# Changing an antibody Fv against proteinase inhibitor I13

The target is proteinase inhibitor I13 from Mesangiospermae.

Target sequence: MADQCEGKDSWPELLGAQGTVAKETIESENSLVKAEIVLEGTIVPINIRRQCDRVRVWVDTDGIVTRVPTIG

Starting Fv, numbered sequentially along its heavy (H:) and light (L:) chains: VH: EVQLVQSGAEVKKPGESLKISCKGSGYDFTESSIGWVRQMPGKGLEWMGIIYLYIDVIRYSPSFQGQVTISADKSITTAYLQWSSLKASDTAMYYCARSRRTEGSPSFDLWGQGTLVTVSS VL: DIVMTQTPLSSPVTLGQPASISCRSSQSLFIEVLGNRLSWLQQRPGQPPRLLIYEASKRASGVPDRFSGSGAGTDFTLKISRVEAEDVGVYYCMQNFENPITFGGGTKVEIK

Computed backbone of the complex, before any changes:
Amino acid sequence: MADQCEGKDSWPELLGAQGTVAKETIESENSLVKAEIVLEGTIVPINIRRQCDRVRVWVDTDGIVTRVPTIG
Amino acid sequence: EVQLVQSGAEVKKPGESLKISCKGSGYDFTESSIGWVRQMPGKGLEWMGIIYLYIDVIRYSPSFQGQVTISADKSITTAYLQWSSLKASDTAMYYCARSRRTEGSPSFDLWGQGTLVTVSS
Amino acid sequence: DIVMTQTPLSSPVTLGQPASISCRSSQSLFIEVLGNRLSWLQQRPGQPPRLLIYEASKRASGVPDRFSGSGAGTDFTLKISRVEAEDVGVYYCMQNFENPITFGGGTKVEIK
Repeated sequence: MADQCEGKDSWPELLGAQGTVAKETIESENSLVKAEIVLEGTIVPINIRRQCDRVRVWVDTDGIVTRVPTIG
Repeated sequence: EVQLVQSGAEVKKPGESLKISCKGSGYDFTESSIGWVRQMPGKGLEWMGIIYLYIDVIRYSPSFQGQVTISADKSITTAYLQWSSLKASDTAMYYCARSRRTEGSPSFDLWGQGTLVTVSS
Repeated sequence: DIVMTQTPLSSPVTLGQPASISCRSSQSLFIEVLGNRLSWLQQRPGQPPRLLIYEASKRASGVPDRFSGSGAGTDFTLKISRVEAEDVGVYYCMQNFENPITFGGGTKVEIK
């Protein structure tokens, strides 16, 4: 049985958006997640389990979203 | 060496088209963005727009949306700024500047030498 | 659009004396994780702009330590502790908090 997170779990449309706007959009469209802005190059914990309550919003130094935000 | 080299000065008449270039070398062009900045004679700096080469996204300042086109050719590490129909008010110095995707590199940490565009009858 | 207001417009300074330039933004430039999204540029006569300071207070590579930045939120300052002849030019603050990126009007530093 596949482990599934509830609600919208990917935001391809947010590539190139401002990170703060992306955070607000994600949390508005799925109230079960917290979006966390992460600067490109930051070393994050290696976690192979999908975290259903978190979306990392990867940004460049201008705060522009550089990866498709997804739950995990 | 790491540099941005812009195309040479241009003298044009109103109504003519123009495409100026900004070639990056000595670094990974596709992991960067290229912004365009106008400086009118004796005036300050104006951001015109940017191309984010790592995600293929182009953004324009509202003041320049529809007035210019930003593009790039990754195979020759070159960004472009172009006008379909120049106006005398386009007379200015035009700079390109890069930012890099990866952290530790501040925004606009490298600037081209500028391209002077003169538009007169 | 974020309005960036610089003062003074002109700063004539005696060689070896300090200079101080103020920049105020129309809204806070602080982003959690990213810090204060304010940079200072130097444009020497006839040259392209050069990055001096980023994140309000960090010196770019190769920038002498006589240049320092301070401030947070909406109020920022660039200081030159001892002005040298090579420091003549126009200094701009720049915000990278949001697009469109906007600049202050510039401050001309000159030797009197």

Nothing here is measured at the bench; all structures and effects on binding are computed.

## Design 1: N to S at position L:96

What does a shorter polar side chain do here?

Prediction: Computed binding goes down sharply. L:N96 hydrogen-bonds to target D62 and the backbone of target T61. Serine may be too short to reach them, although the variant has no reliable pose. The starting Fv remains the template, the best design so far.

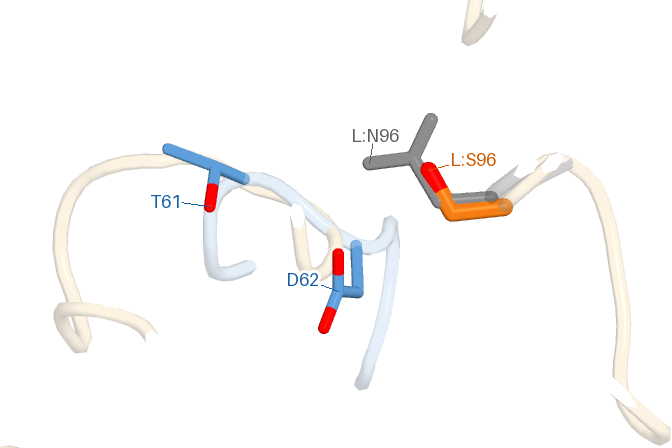
N to S at position L:96, overlaid on the template's pose, with the old side chain gray, the new one orange and target T61 and D62 blue. Here and below, any dashes link polar atoms that lie close in one sampled model; the text counts only contacts that most of the models share.

## Design 2: R to M at position H:101, S to T at position H:105

What follows from removing a charge and adding a methyl group?

Prediction: The pair is predicted to diminish binding greatly. H:R101 forms a salt bridge with target E40, whereas H:S105 only grazes target T61. Losing the bridge is a plausible cause, but the new pose is uncertain and neither change is tested alone.

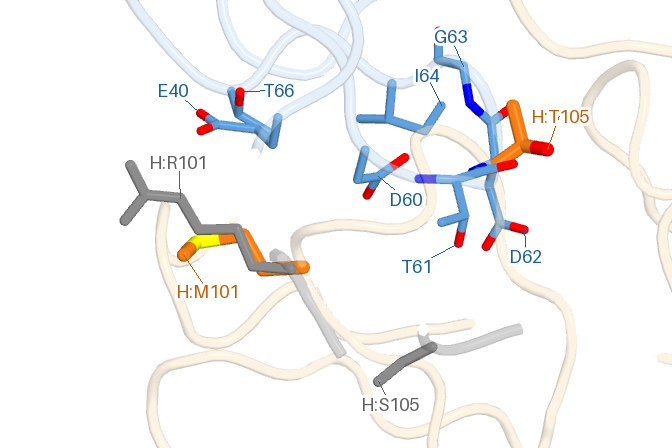
Methionine at H:101 and threonine at H:105, overlaid on the template's pose near target E40, T61 and T66.

## Design 3: R to T at position L:37, E to M at position L:98

How does the light chain fare with these two charges neutralized?

Prediction: Computed binding goes far down. L:R37 hydrogen-bonds to the backbone of target T61, and L:E98 brushes target Q18. Threonine probably lacks arginine's reach, though no dependable pose supports that inference.

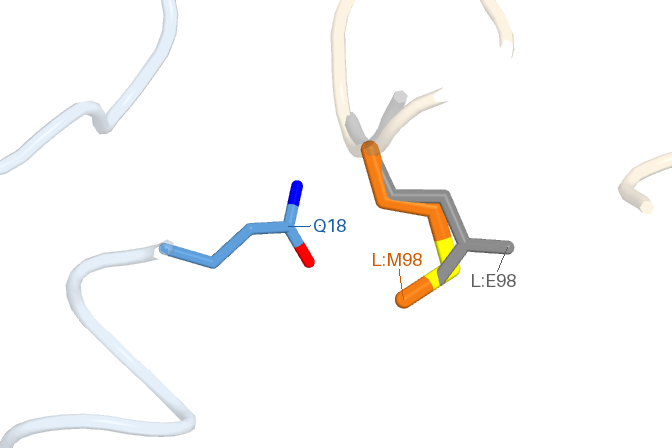
E to M at position L:98, overlaid on the template's pose beside target Q18.

## Design 4: L to H at position L:34

What happens when a ring replaces this leucine?

Prediction: Histidine is predicted to diminish binding severely. L:L34 rests against target L39 and V59, both hydrophobic strand residues. The variant's placement is uncertain, but a polar ring plausibly suits that patch poorly.

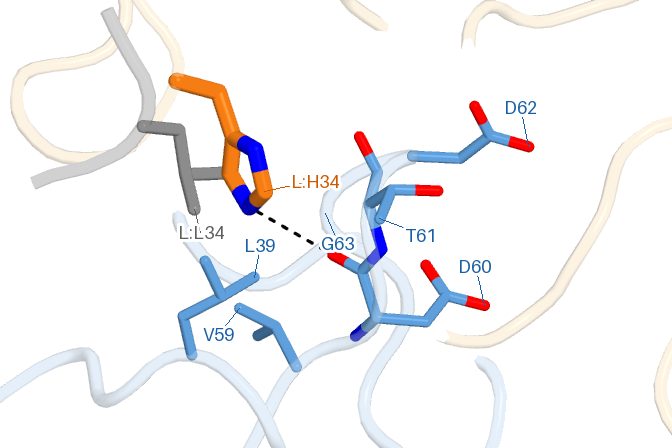
L to H at position L:34, with target L39 and V59.

## Design 5: R to T at position H:59, T to H at position H:102

Suppose one side chain shrinks while another grows: what follows?

Prediction: Computed binding goes down steeply. H:R59 hydrogen-bonds to the backbone of target G16, while H:T102 skims target E40. A lost bond or added crowding could be responsible; no trustworthy pose distinguishes them.

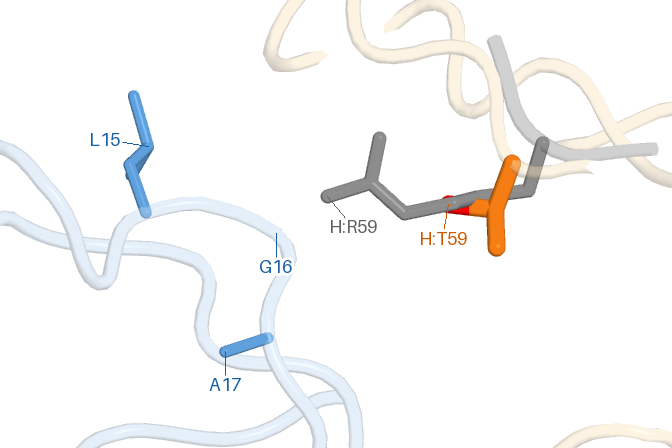
R to T at position H:59, with target L15, G16 and A17.

## Design 6: E to N at position H:103, L to K at position L:34

What comes of removing an acid and adding a base?

Prediction: These changes are predicted to diminish binding greatly. H:E103 bonds backbone to backbone with target E40, which asparagine could also do. Lysine would bring charge to hydrophobic target L39 and V59, making it the likelier culprit, though the pose is unresolved.

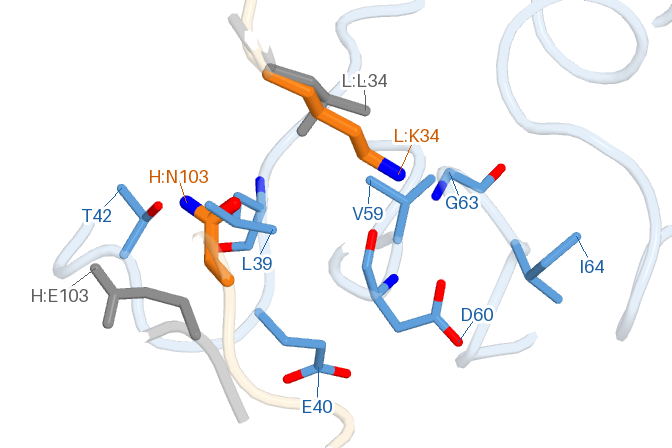
Asparagine at H:103 and lysine at L:34, overlaid on the template's pose near target L39, E40 and V59.

## Design 7: Y to F at position H:52, S to L at position H:107

How does the interface respond without these two hydroxyls?

Prediction: Computed binding goes down by a wide margin. H:Y52 lies against target I64, and H:S107 hydrogen-bonds to target D62. Phenylalanine could preserve the packing, but leucine's side chain cannot hydrogen-bond. With no reliable pose, that explanation stays tentative.

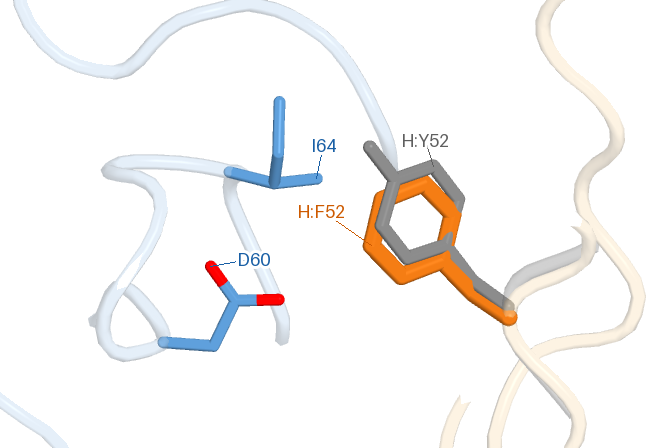
Y to F at position H:52, overlaid on the template's pose near target D60 and I64.

## Design 8: S to K at position H:99

What does lysine do at the base of CDR-H3?

Prediction: It is predicted to diminish binding. H:S99 makes only glancing contact with target D62. Lysine might pair with that acid, yet no convincing pose emerges, perhaps for lack of room. The template is still the starting Fv.

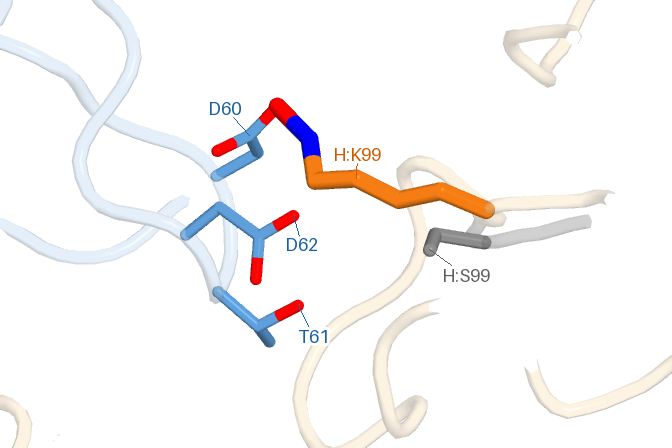
S to K at position H:99, with target D60, T61 and D62.

## Design 9: Y to R at position H:52, E to R at position H:103

What happens with arginine at both positions?

Prediction: Computed binding goes up, and this design becomes the template. H:R52 keeps tyrosine's contact with target I64 and adds salt bridges to target D60 and D62. H:R103 retains the backbone bond to target E40 and contact with target G41, and now leans on target L39. Matching the acidic loop's charge probably helps, although this design cannot apportion the credit.

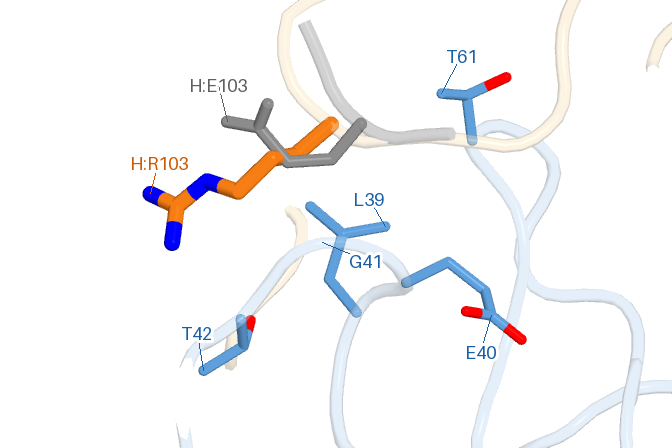
E to R at position H:103, with target L39, E40 and G41.

## Design 10: R to H at position H:52

How does histidine compare with arginine here?

Prediction: Computed binding goes down sharply. Histidine still touches target I64, but the bridges to target D60 and D62 vanish, presumably because it is shorter and mostly neutral. Elsewhere H:R103 loses its backbone bond to target E40, and new hydrogen bonds, including H:S99 to target D62, apparently fail to compensate.

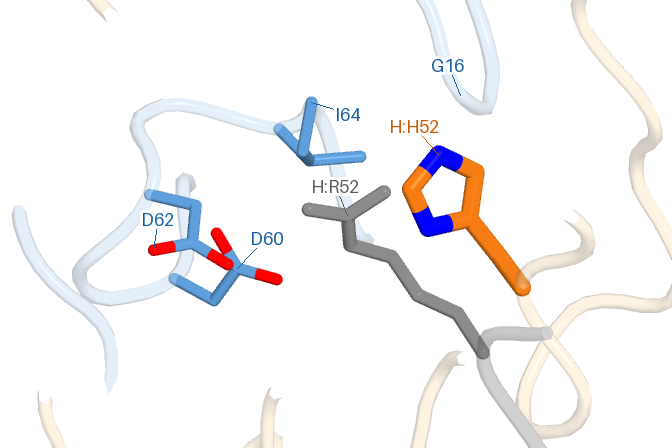
R to H at position H:52, with target D60, D62 and I64.

## Design 11: R to Y at position H:103

And if the other new arginine becomes aromatic?

Prediction: Computed binding holds about level, so the template keeps arginine. Tyrosine preserves the contact with target L39 and the backbone bond to target E40, while some light-chain contacts shift. Positive charge therefore seems dispensable here.

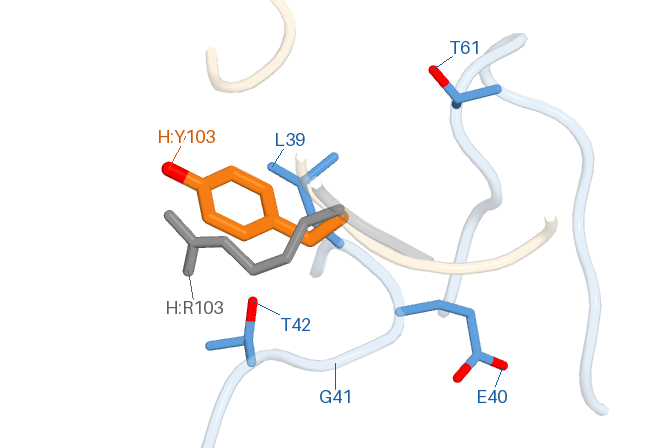
R to Y at position H:103, with target L39, E40 and G41.

## Design 12: N to P at position L:99

What does a proline do at this point in CDR-L3?

Prediction: Proline is predicted to boost binding, and it joins the template. L:N99 grazes target Q18, and L:P99 touches target I64 just as lightly. These contacts do not explain the gain; proline may stiffen the loop in a useful shape.

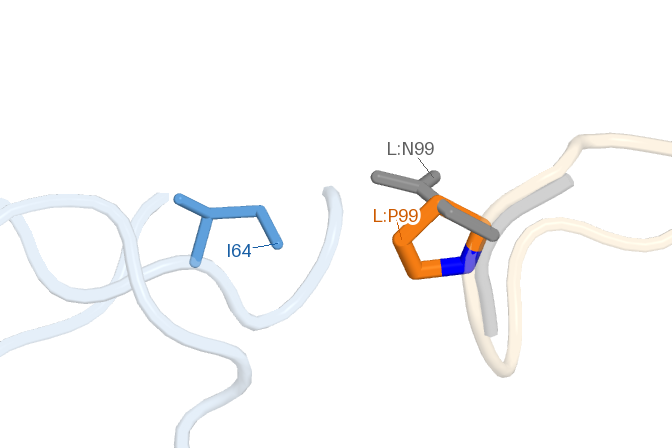
N to P at position L:99, with target I64.

## Design 13: Y to K at position H:54, R to F at position H:100

What if one loop trades a ring for a charge, and another does the reverse?

Prediction: Computed binding goes far down. In the template, H:Y54 hydrogen-bonds to target D60 and lies against target T66, while the H:R100 backbone bonds to target T61. Neither replacement holds a steady contact, suggesting that positive charge near the acidic loop needs suitable geometry.

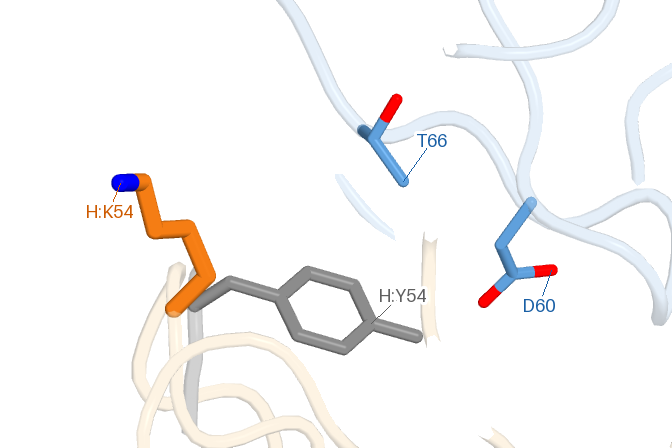
Y to K at position H:54, with target D60 and T66.

## Design 14: R to Y at position H:52, R to I at position H:103

How does the original tyrosine fare alongside an isoleucine?

Prediction: The combination is predicted to diminish binding greatly. H:Y52 keeps contact with target I64 but gives up the salt bridges. H:I103 still meets target G41 but loses target L39 and the hydrogen bonds to target E40 and T42. Both changes may contribute.

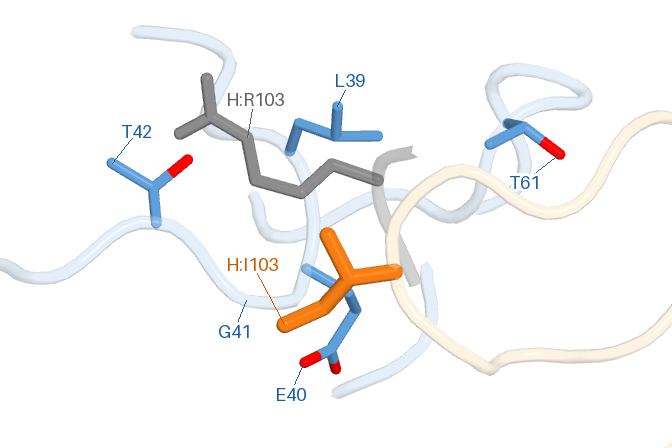
R to I at position H:103, with target L39, E40, G41 and T42.

## Design 15: R to H at position H:52

What does histidine do now that the template carries L:P99?

Prediction: Computed binding again goes down steeply. Contact with target I64 survives, and the bridges to target D60 and D62 do not. Surrounding contacts shift differently than in design 10, which points to the missing bridges as the shared cause.

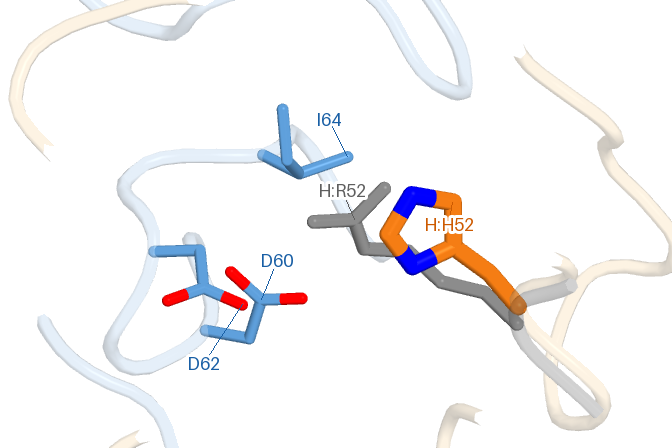
R to H at position H:52, with target D60, D62 and I64.

## Design 16: L to K at position L:34, N to F at position L:96

What happens when a nonpolar site turns charged and a polar site turns nonpolar?

Prediction: The exchange is predicted to diminish binding severely, and the template stands. Lysine seems ill suited to leucine's partners, target L39 and V59, and phenylalanine lacks the amide for bonding to target T61 and D62. The pose is too uncertain to confirm either reason.

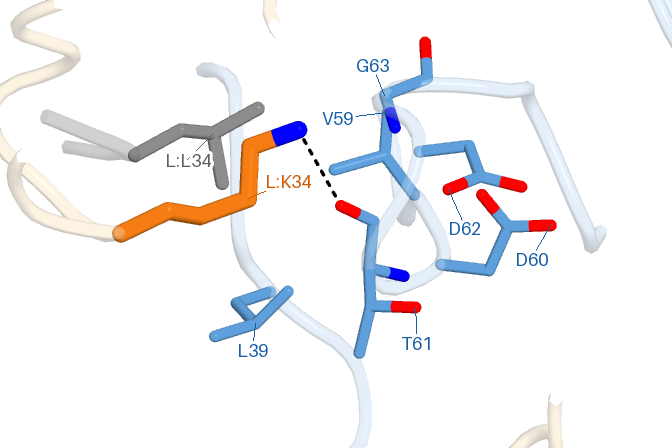
L to K at position L:34, with target L39 and V59.

## What this target wants from a binder

Design 12 is the best overall, with computed binding far above the start. It carries Y to R at position H:52, E to R at position H:103 and N to P at position L:99.

Final sequence: VH: EVQLVQSGAEVKKPGESLKISCKGSGYDFTESSIGWVRQMPGKGLEWMGIIRLYIDVIRYSPSFQGQVTISADKSITTAYLQWSSLKASDTAMYYCARSRRTRGSPSFDLWGQGTLVTVSS VL: DIVMTQTPLSSPVTLGQPASISCRSSQSLFIEVLGNRLSWLQQRPGQPPRLLIYEASKRASGVPDRFSGSGAGTDFTLKISRVEAEDVGVYYCMQNFEPPITFGGGTKVEIK

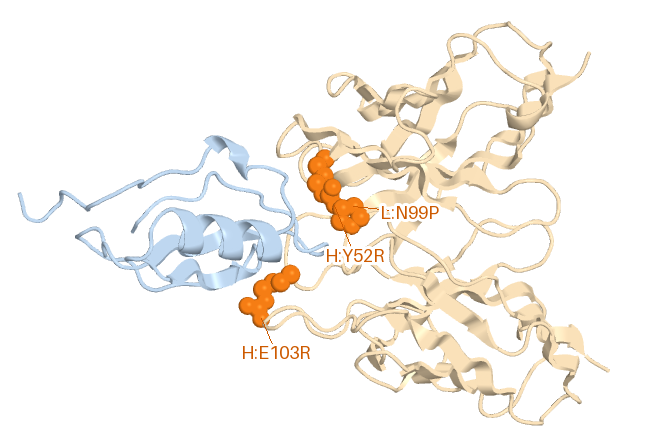
The final complex, with the target pale blue, the binder pale orange and the changed side chains as orange spheres.

The predictions favor arginine at H:52, bridging target D60 and D62. Around that acidic loop, they favor keeping the hydrogen-bonding L:N96 and, on evidence from paired changes, H:Y54, H:S107 and L:R37. Paired changes likewise support H:R101 opposite target E40 and H:R59 beside target G16.

At target L39 and V59, they favor hydrophobic leucine at L:34. H:103 accepts arginine or tyrosine, both reaching target L39 while the backbone bonds to target E40. Proline is preferred at L:99, for uncertain reasons.

They argue against histidine at H:52, polar or charged replacements at L:34, and lysine added merely because an acid lies nearby.